The target is a putative RNaseH-like domain protein with the sequence: MKIIGVDPGISGGVVLLDTEACSLTVADMPTEPSTKGRRLASSALLTVFLHDVQPDHIFLEEVGVRPGEGAVGAFSFGRGLGRLEGVAAGTRTALTTVTPQEWKRVTKTPADKKRAIARAYQLFPRCVKLFQGPRGGEKDGRAEAALIAFYGAMKLGVVPKAPIEPAEFPA

The starting design is an 84-residue minibinder with the sequence: NRNRGGNLSDEEYKRIVSRQISELEPDLQERRRRLEREREELEREAGSLSPRELEERREFLRDEFRQFRLQMRWFERAKELFLQ

The predicted pose of the binder on its target:
Amino acid sequence: MKIIGVDPGISGGVVLLDTEACSLTVADMPTEPSTKGRRLASSALLTVFLHDVQPDHIFLEEVGVRPGEGAVGAFSFGRGLGRLEGVAAGTRTALTTVTPQEWKRVTKTPADKKRAIARAYQLFPRCVKLFQGPRGGEKDGRAEAALIAFYGAMKLGVVPKAPIEPAEFPA
Amino acid sequence: NRNRGGNLSDEEYKRIVSRQISELEPDLQERRRRLEREREELEREAGSLSPRELEERREFLRDEFRQFRLQMRWFERAKELFLQ
């Protein structure tokens, strides 16, 4: 199966787990400028991605307003979520939303951000470079999107039995 | 056939959709220019970095260019799908 995990937001990620090919393909959230100067998830680029990949299922993290987030930030985040859901419906792609509590519980992922990334390394030991960033930091959105895709494979009963290798999105 | 009177030509439709997509190109080109500047800066600094630091920085830039090329490819595909 081709399962997409999505960590929403402009710093999030879009991950394809292909359980038959035993491959993981990682993209940062495609974004575009808006007329208000804030960046948003790109509906056009996401539509092309889903159209070309033809995934079986998308698992999207369900999040509300974050503590300390201002009204403008919360609104922009909500617009991004709406774009993701709309693109899935428009491309006839099955979509399940999942709370952070649920996917973390099922994947045995700690709440702490550093330990969550370490969990991604444990589940995807051949893909570690896909989650690494320049300032000694990690690509949190990529790692979380990968864990959400793995959650999807667990819920659908299609967890790969072979090692998962890094791959490029199809041509 | 769901033609609504035929008053909106294929060319008018393409112009409308083209504006919706064409705003992506300057943004992607600015991202490319930024990555090119970062690569040039790294090469100027290369002699002052440890081999490990240099390889980590190069690996990061390779990844950023990979992500840029992926999004540029999606942009070209968007033009094909929406403007055909």

The site centres on a largely nonpolar patch formed by target A27, P30, L45, V48, F49 and F169, beside the accessible backbone of target D28. Charged target residues, including E32, R39, D52, K139 and R142, surround it. The binder's second helix supplies most of the interface, with W74 on the central patch, while its first helix contributes L24 and D27. All structures, and all judgements of stronger, weaker or unchanged binding, are computed rather than measured. Each trial mutates the best design so far.

## Trial 1: L24->H and Q71->I

The combined L24->H and Q71->I change is predicted to hurt binding. In the starting design, binder L24 rests against target E32 and L45, and binder Q71 against target P30. The variant cannot be placed reliably on the target, so its contacts are unknown and neither mutation can be singled out. Both are dropped.

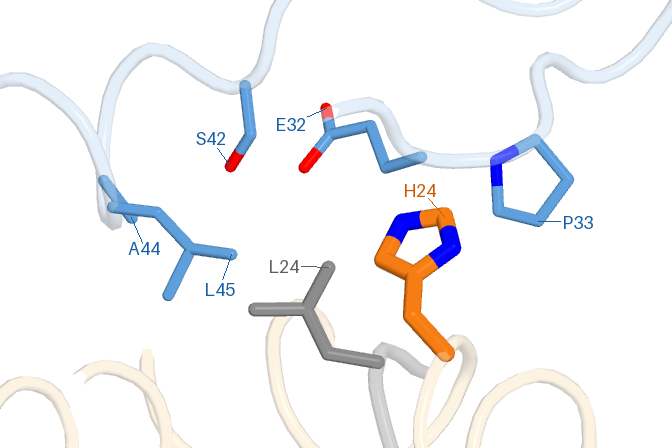
Binder L24->H near target E32, P33, S42, A44 and L45, with the old side chain in gray, the new one in orange and target residues in blue. Throughout, dashed lines are the polar contacts of just the one model drawn; the text goes by what most predictions agree on, which may be fewer bonds.

## Trial 2: F75->L

Predicted affinity for the F75->L variant stays about the same. Phenylalanine and leucine both only graze target L45, which suggests that the aromatic ring contributes little here. The starting design is retained.

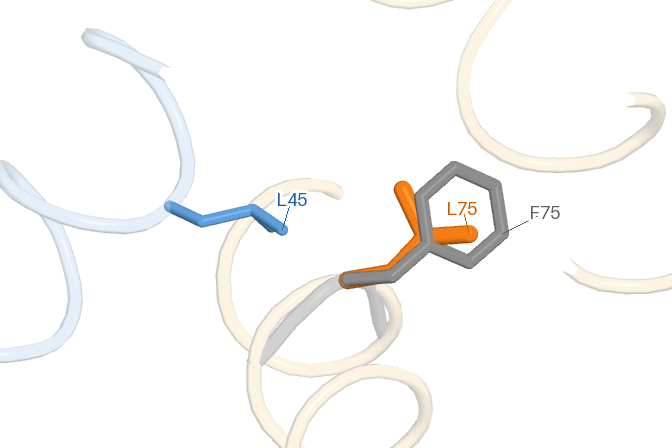
Binder F75->L beside target L45.

## Trial 3: D27->W

The D27->W variant is expected to bind the target less avidly than the best design so far. Binder D27 lies against target P33 and forms a salt bridge with target R39. No dependable bound structure emerges for the variant, but a bulky, neutral tryptophan cannot keep that charge pair, a plausible reason for the decline. The aspartate stays.

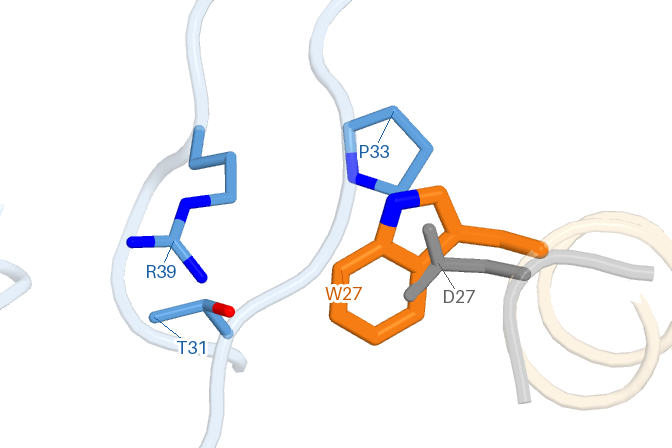
Binder D27->W with target T31, P33 and R39.

## Trial 4: F60->L and F75->R

Making F60->L and F75->R together is expected to weaken binding. Binder F60 covers the target loop at G133 and P134, and binder F75 sits at the edge of target L45. The variant's placement is uncertain. A smaller side chain at the loop or a charge beside the nonpolar patch could each be costly, and neither mutation is kept.

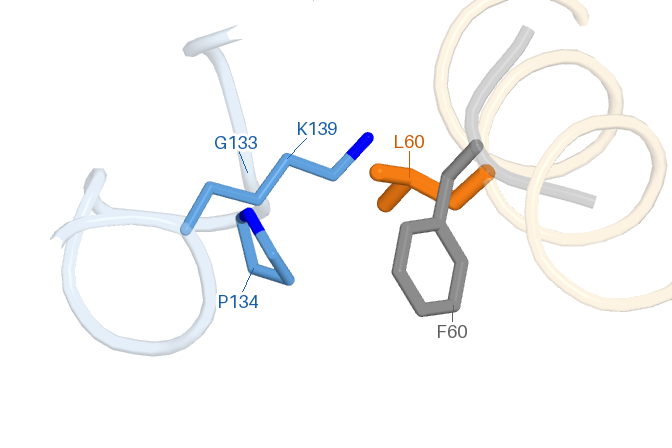
Binder F60->L near target G133, P134 and K139.

## Trial 5: D27->R and D63->G

Predicted affinity for the variant with D27->R and D63->G goes down. Binder D27 and D63 pair with target R39 and R142, respectively. Arginine brings a like charge toward the first, while glycine removes the partner of the second and tends to destabilize helices. Either could matter, though the modelled complex is too uncertain to tell. Both aspartates are retained.

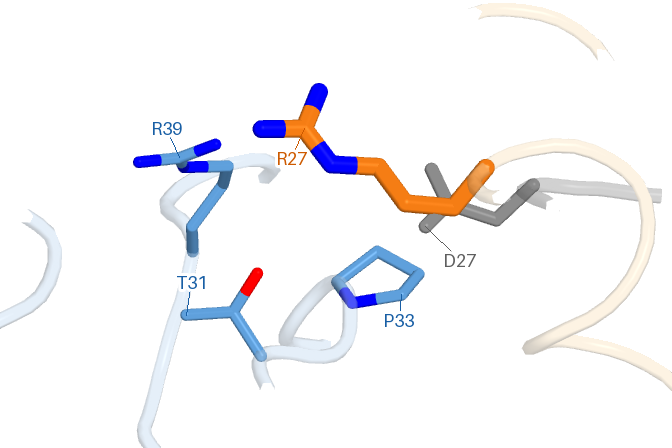
Binder D27->R with target T31, P33 and R39.

## Trial 6: F60->M and F82->Y

The variant with F60->M and F82->Y is predicted to bind about as well as the best design so far. Binder M60 keeps the contact with target P134 but gives up G133. Binder F82 sits against target A44 and T47, whereas tyrosine only brushes T47 and V48. Binder E64 also loses its salt bridge to target K139, and binder W74 its contact with target V48. These losses appear tolerable, but the variant is not adopted.

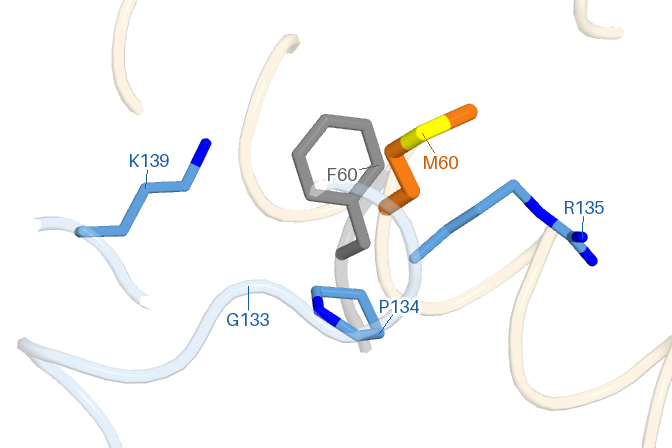
Binder F60->M near target G133, P134, R135 and K139.

## Trial 7: E64->D and F75->W

The paired E64->D and F75->W change is predicted to be neutral for binding. The shorter acid preserves the salt bridge to target K139 and no longer lies near the like charge of target D28. Tryptophan, despite its size, still only skims target L45. Binder F60 gains a contact with target Q132, while binder W74 loses one with target F169. With no net benefit, the starting design stands.

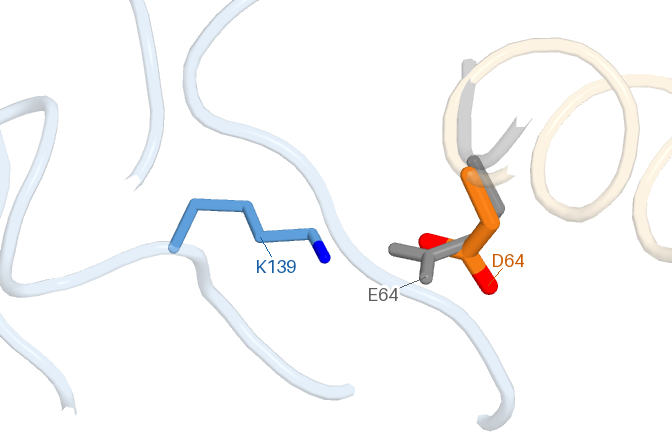
Binder E64->D beside target K139.

## Trial 8: L81->Y

Predicted affinity for the L81->Y variant goes up. Leucine meets V48 and H51 on a target helix, and tyrosine keeps both while extending to T47. Binder A78 also settles against target V48. The broader ring probably covers this helical surface more completely, with a hydroxyl that suits its partly polar character. This variant becomes the best design so far.

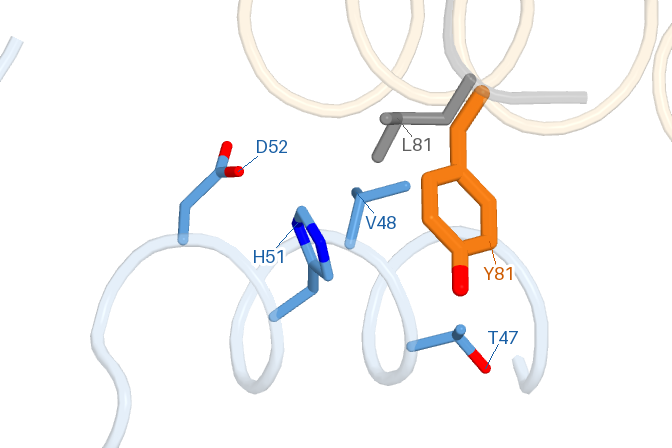
Binder L81->Y with target T47, V48, H51 and D52.

## Trial 9: Q67->D

The Q67->D variant is predicted to bind less avidly than the best design so far. Binder Q67 lies along target A27 and D28 and hydrogen-bonds to the backbone of target V26 and D28. Aspartate holds on only to D28, and places a negative charge beside that acidic residue. Repulsion and shorter reach probably outweigh new backbone hydrogen bonds from binder R66 to target V26 and from binder Q71 to target D28. The glutamine stays.

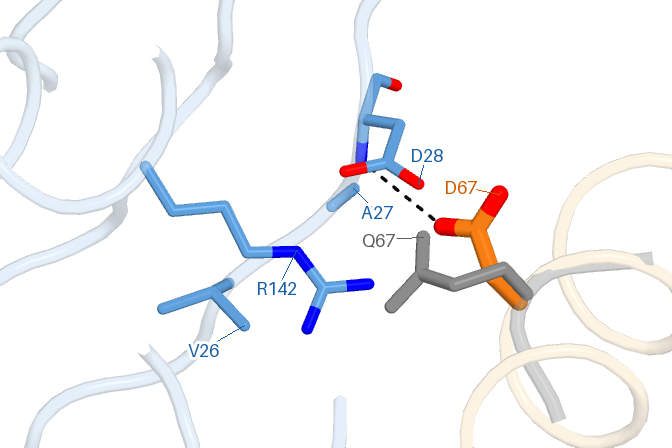
Binder Q67->D near target V26, A27, D28 and R142.

## Trial 10: R2->Q

The R2->Q change is computed to be neutral for binding. This position lies in a loop at the binder's N-terminus, where neither residue makes lasting contact with the target. The mutation is not carried forward.

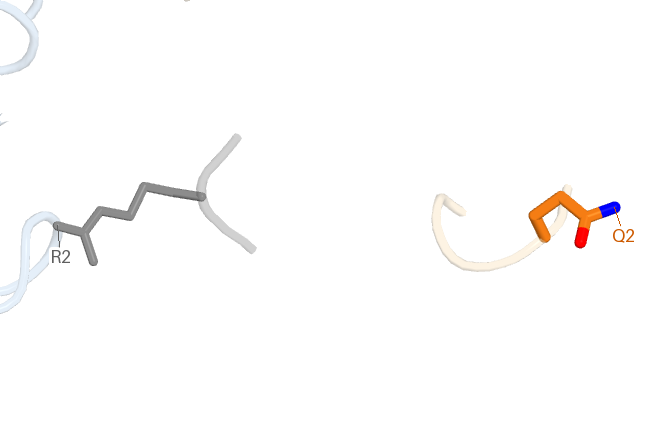
Binder R2->Q, with the old binder laid onto the new pose and no target residue close enough to draw.

## Trial 11: F75->L

Predicted affinity for F75->L, now in the binder carrying Y81, stays about the same. As in trial 2, either side chain makes only marginal contact with target L45. The best design so far is unchanged.

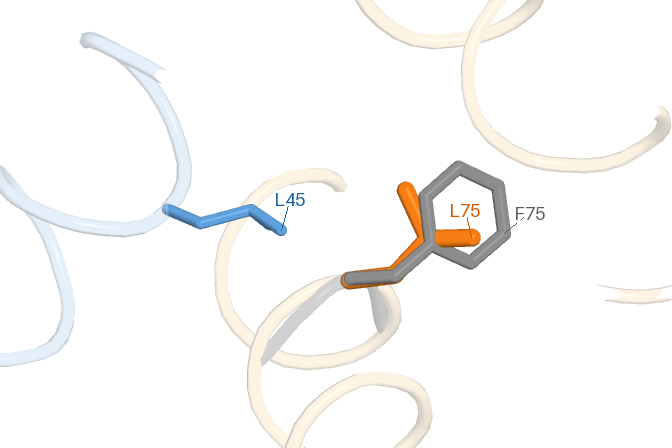
Binder F75->L next to target L45.

## Trial 12: Q71->W

The Q71->W variant is expected to bind about as well as the best design so far. Glutamine contacts target P30, and tryptophan adds contact with target D28 and a hydrogen bond to its backbone. Binder R73 also gains a hydrogen bond to the backbone of target F169. The contacts do not explain why these additions bring no benefit, and the mutation is set aside.

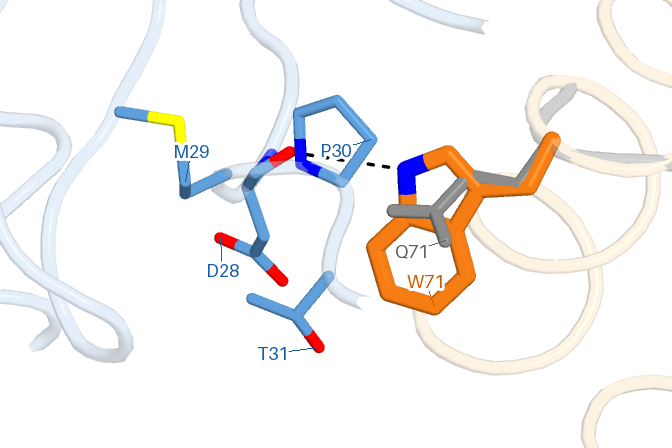
Binder Q71->W with target D28, M29, P30 and T31.

## Trial 13: R77->H and Y81->D

The joint R77->H and Y81->D change is predicted to hurt binding. Histidine stays against target V48 but replaces the salt bridge to target D52 with a hydrogen bond. Aspartate gives up the tyrosine's hold on target T47 and H51 and scarcely reaches V48. Binder A78 and F82 also lose contact with target V48 and T47, respectively. Poorer coverage of this helix and the lost charge pair may both contribute, and neither mutation is kept.

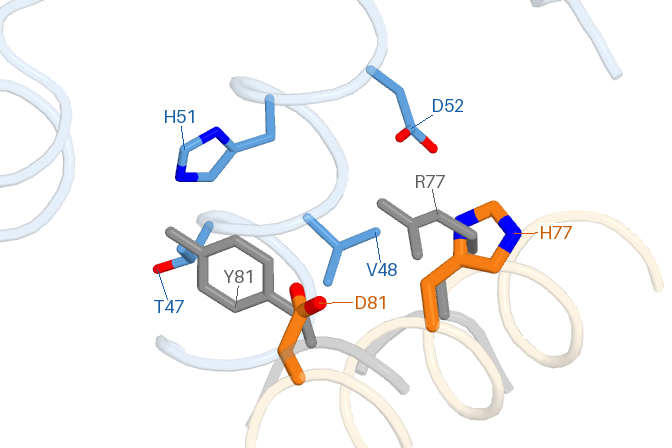
Binder R77->H and Y81->D with target T47, V48, H51 and D52.

## Trial 14: Q71->H

Predicted affinity for the Q71->H variant goes up sharply. Histidine retains the contact with target P30, lies against target D28 and hydrogen-bonds to the D28 backbone. Tryptophan makes the same contacts without a gain, so they alone cannot account for the result. The compact imidazole may fit with less strain or better hydrogen-bond geometry. Binder H71 joins Y81 in the best design so far.

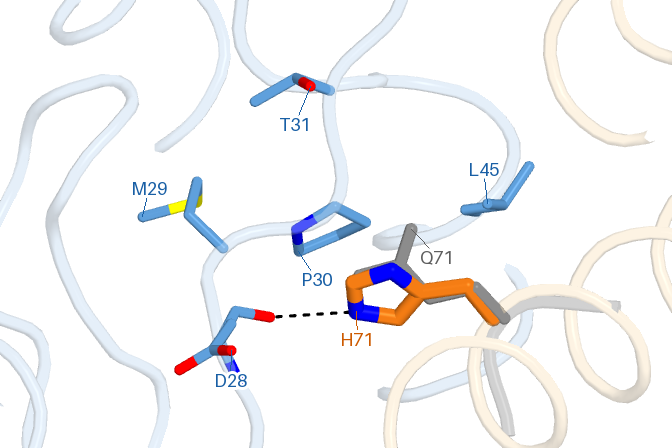
Binder Q71->H with target D28, M29, P30, T31 and L45.

## Trial 15: P26->R and F75->L

The variant with P26->R and F75->L is predicted to bind more avidly than the best design so far. Binder L75 now sits firmly against target L45. Binder L24 regains contact with that same residue and binder R73 with target A171, although binder W74 loses target F169. Binder position 26 has no stable target contact before or after, but replacing proline may regularize the first helix. F75->L alone is neutral in earlier designs lacking H71, and P26->R is untested alone, so the credit cannot be assigned. Both are carried forward.

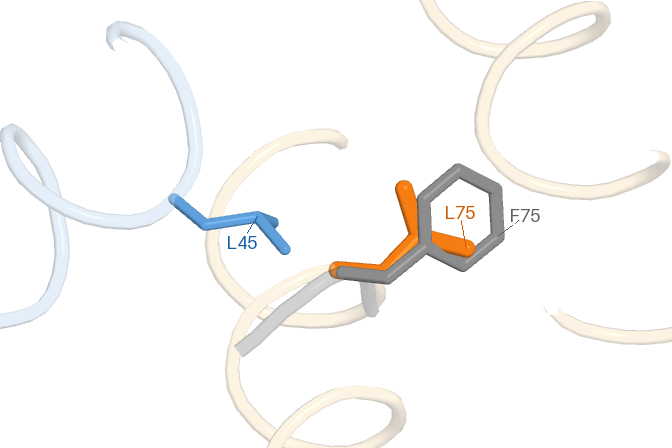
Binder F75->L shown with target L45.

## Trial 16: L70->V

The L70->V change is expected to be neutral for binding. Leucine fits against target A27 and F169, which the shorter valine hardly reaches. Binder W74 regains its contact with target F169, possibly compensating. The leucine is retained.

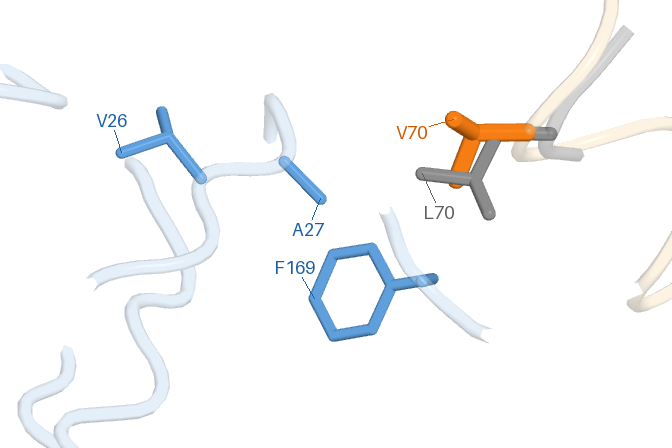
Binder L70->V near target V26, A27 and F169.

## Trial 17: L24->R and F82->S

Predicted affinity for the variant with L24->R and F82->S falls steeply. Arginine forms a salt bridge with target E32 and meets target A44, but gives up the leucine's contact with target L45. Serine loses the phenylalanine's contacts with target A44 and T47, and neighbouring binder Y81 comes away from target T47 and H51. The new charge pair apparently cannot offset the loosening along this helix, although the two mutations are not separated. Both are dropped.

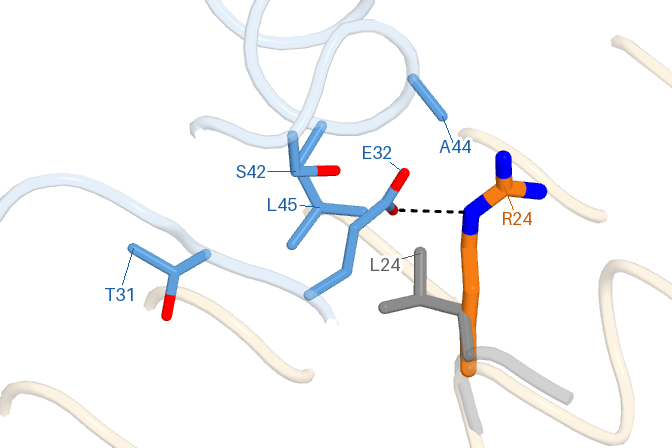
Binder L24->R with target T31, E32, S42, A44 and L45.

## The resulting design

The best design overall carries P26->R, Q71->H, F75->L and L81->Y, and ranks far above the start in predicted binding. Its interface is modelled with confidence, and its sequence is: NRNRGGNLSDEEYKRIVSRQISELERDLQERRRRLEREREELEREAGSLSPRELEERREFLRDEFRQFRLHMRWLERAKEYFLQ

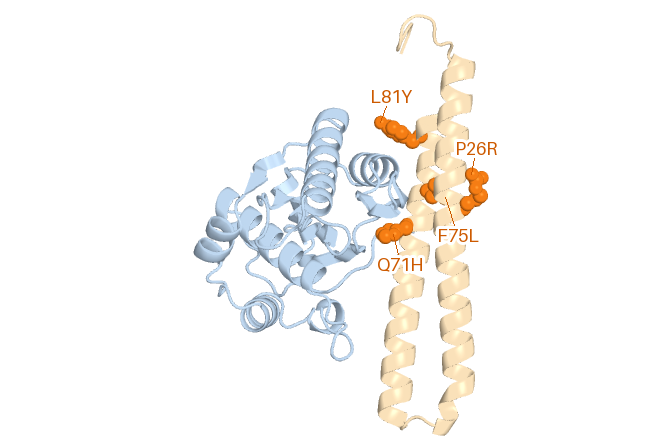
The whole final complex, with the target in pale blue, the binder in pale orange and side chains that differ from the start as orange spheres.

The predictions favor a binder helix that hydrogen-bonds to the target backbone at D28 through glutamine at position 67 and histidine at 71, with W74 on the adjacent nonpolar patch, although W74 itself is never varied. Along the target helix from A44 to H51, they favor broad coverage by nonpolar and aromatic side chains: tyrosine over leucine at binder position 81, accompanied by L24, L75 and F82. Around the rim, the favored design pairs binder D27, D63, E64 and R77 with target R39, R142, K139 and D52, respectively. Binder positions 64, 70 and 75 tolerate chemically similar replacements.

The predictions disfavor an acid at binder position 67, beside target D28, and loss of the acid at binder position 27, opposite target R39. On the less direct evidence of paired mutations, they also disfavor small polar residues at binder positions 81 and 82, and polar or charged replacements at 24 and 75, next to target L45.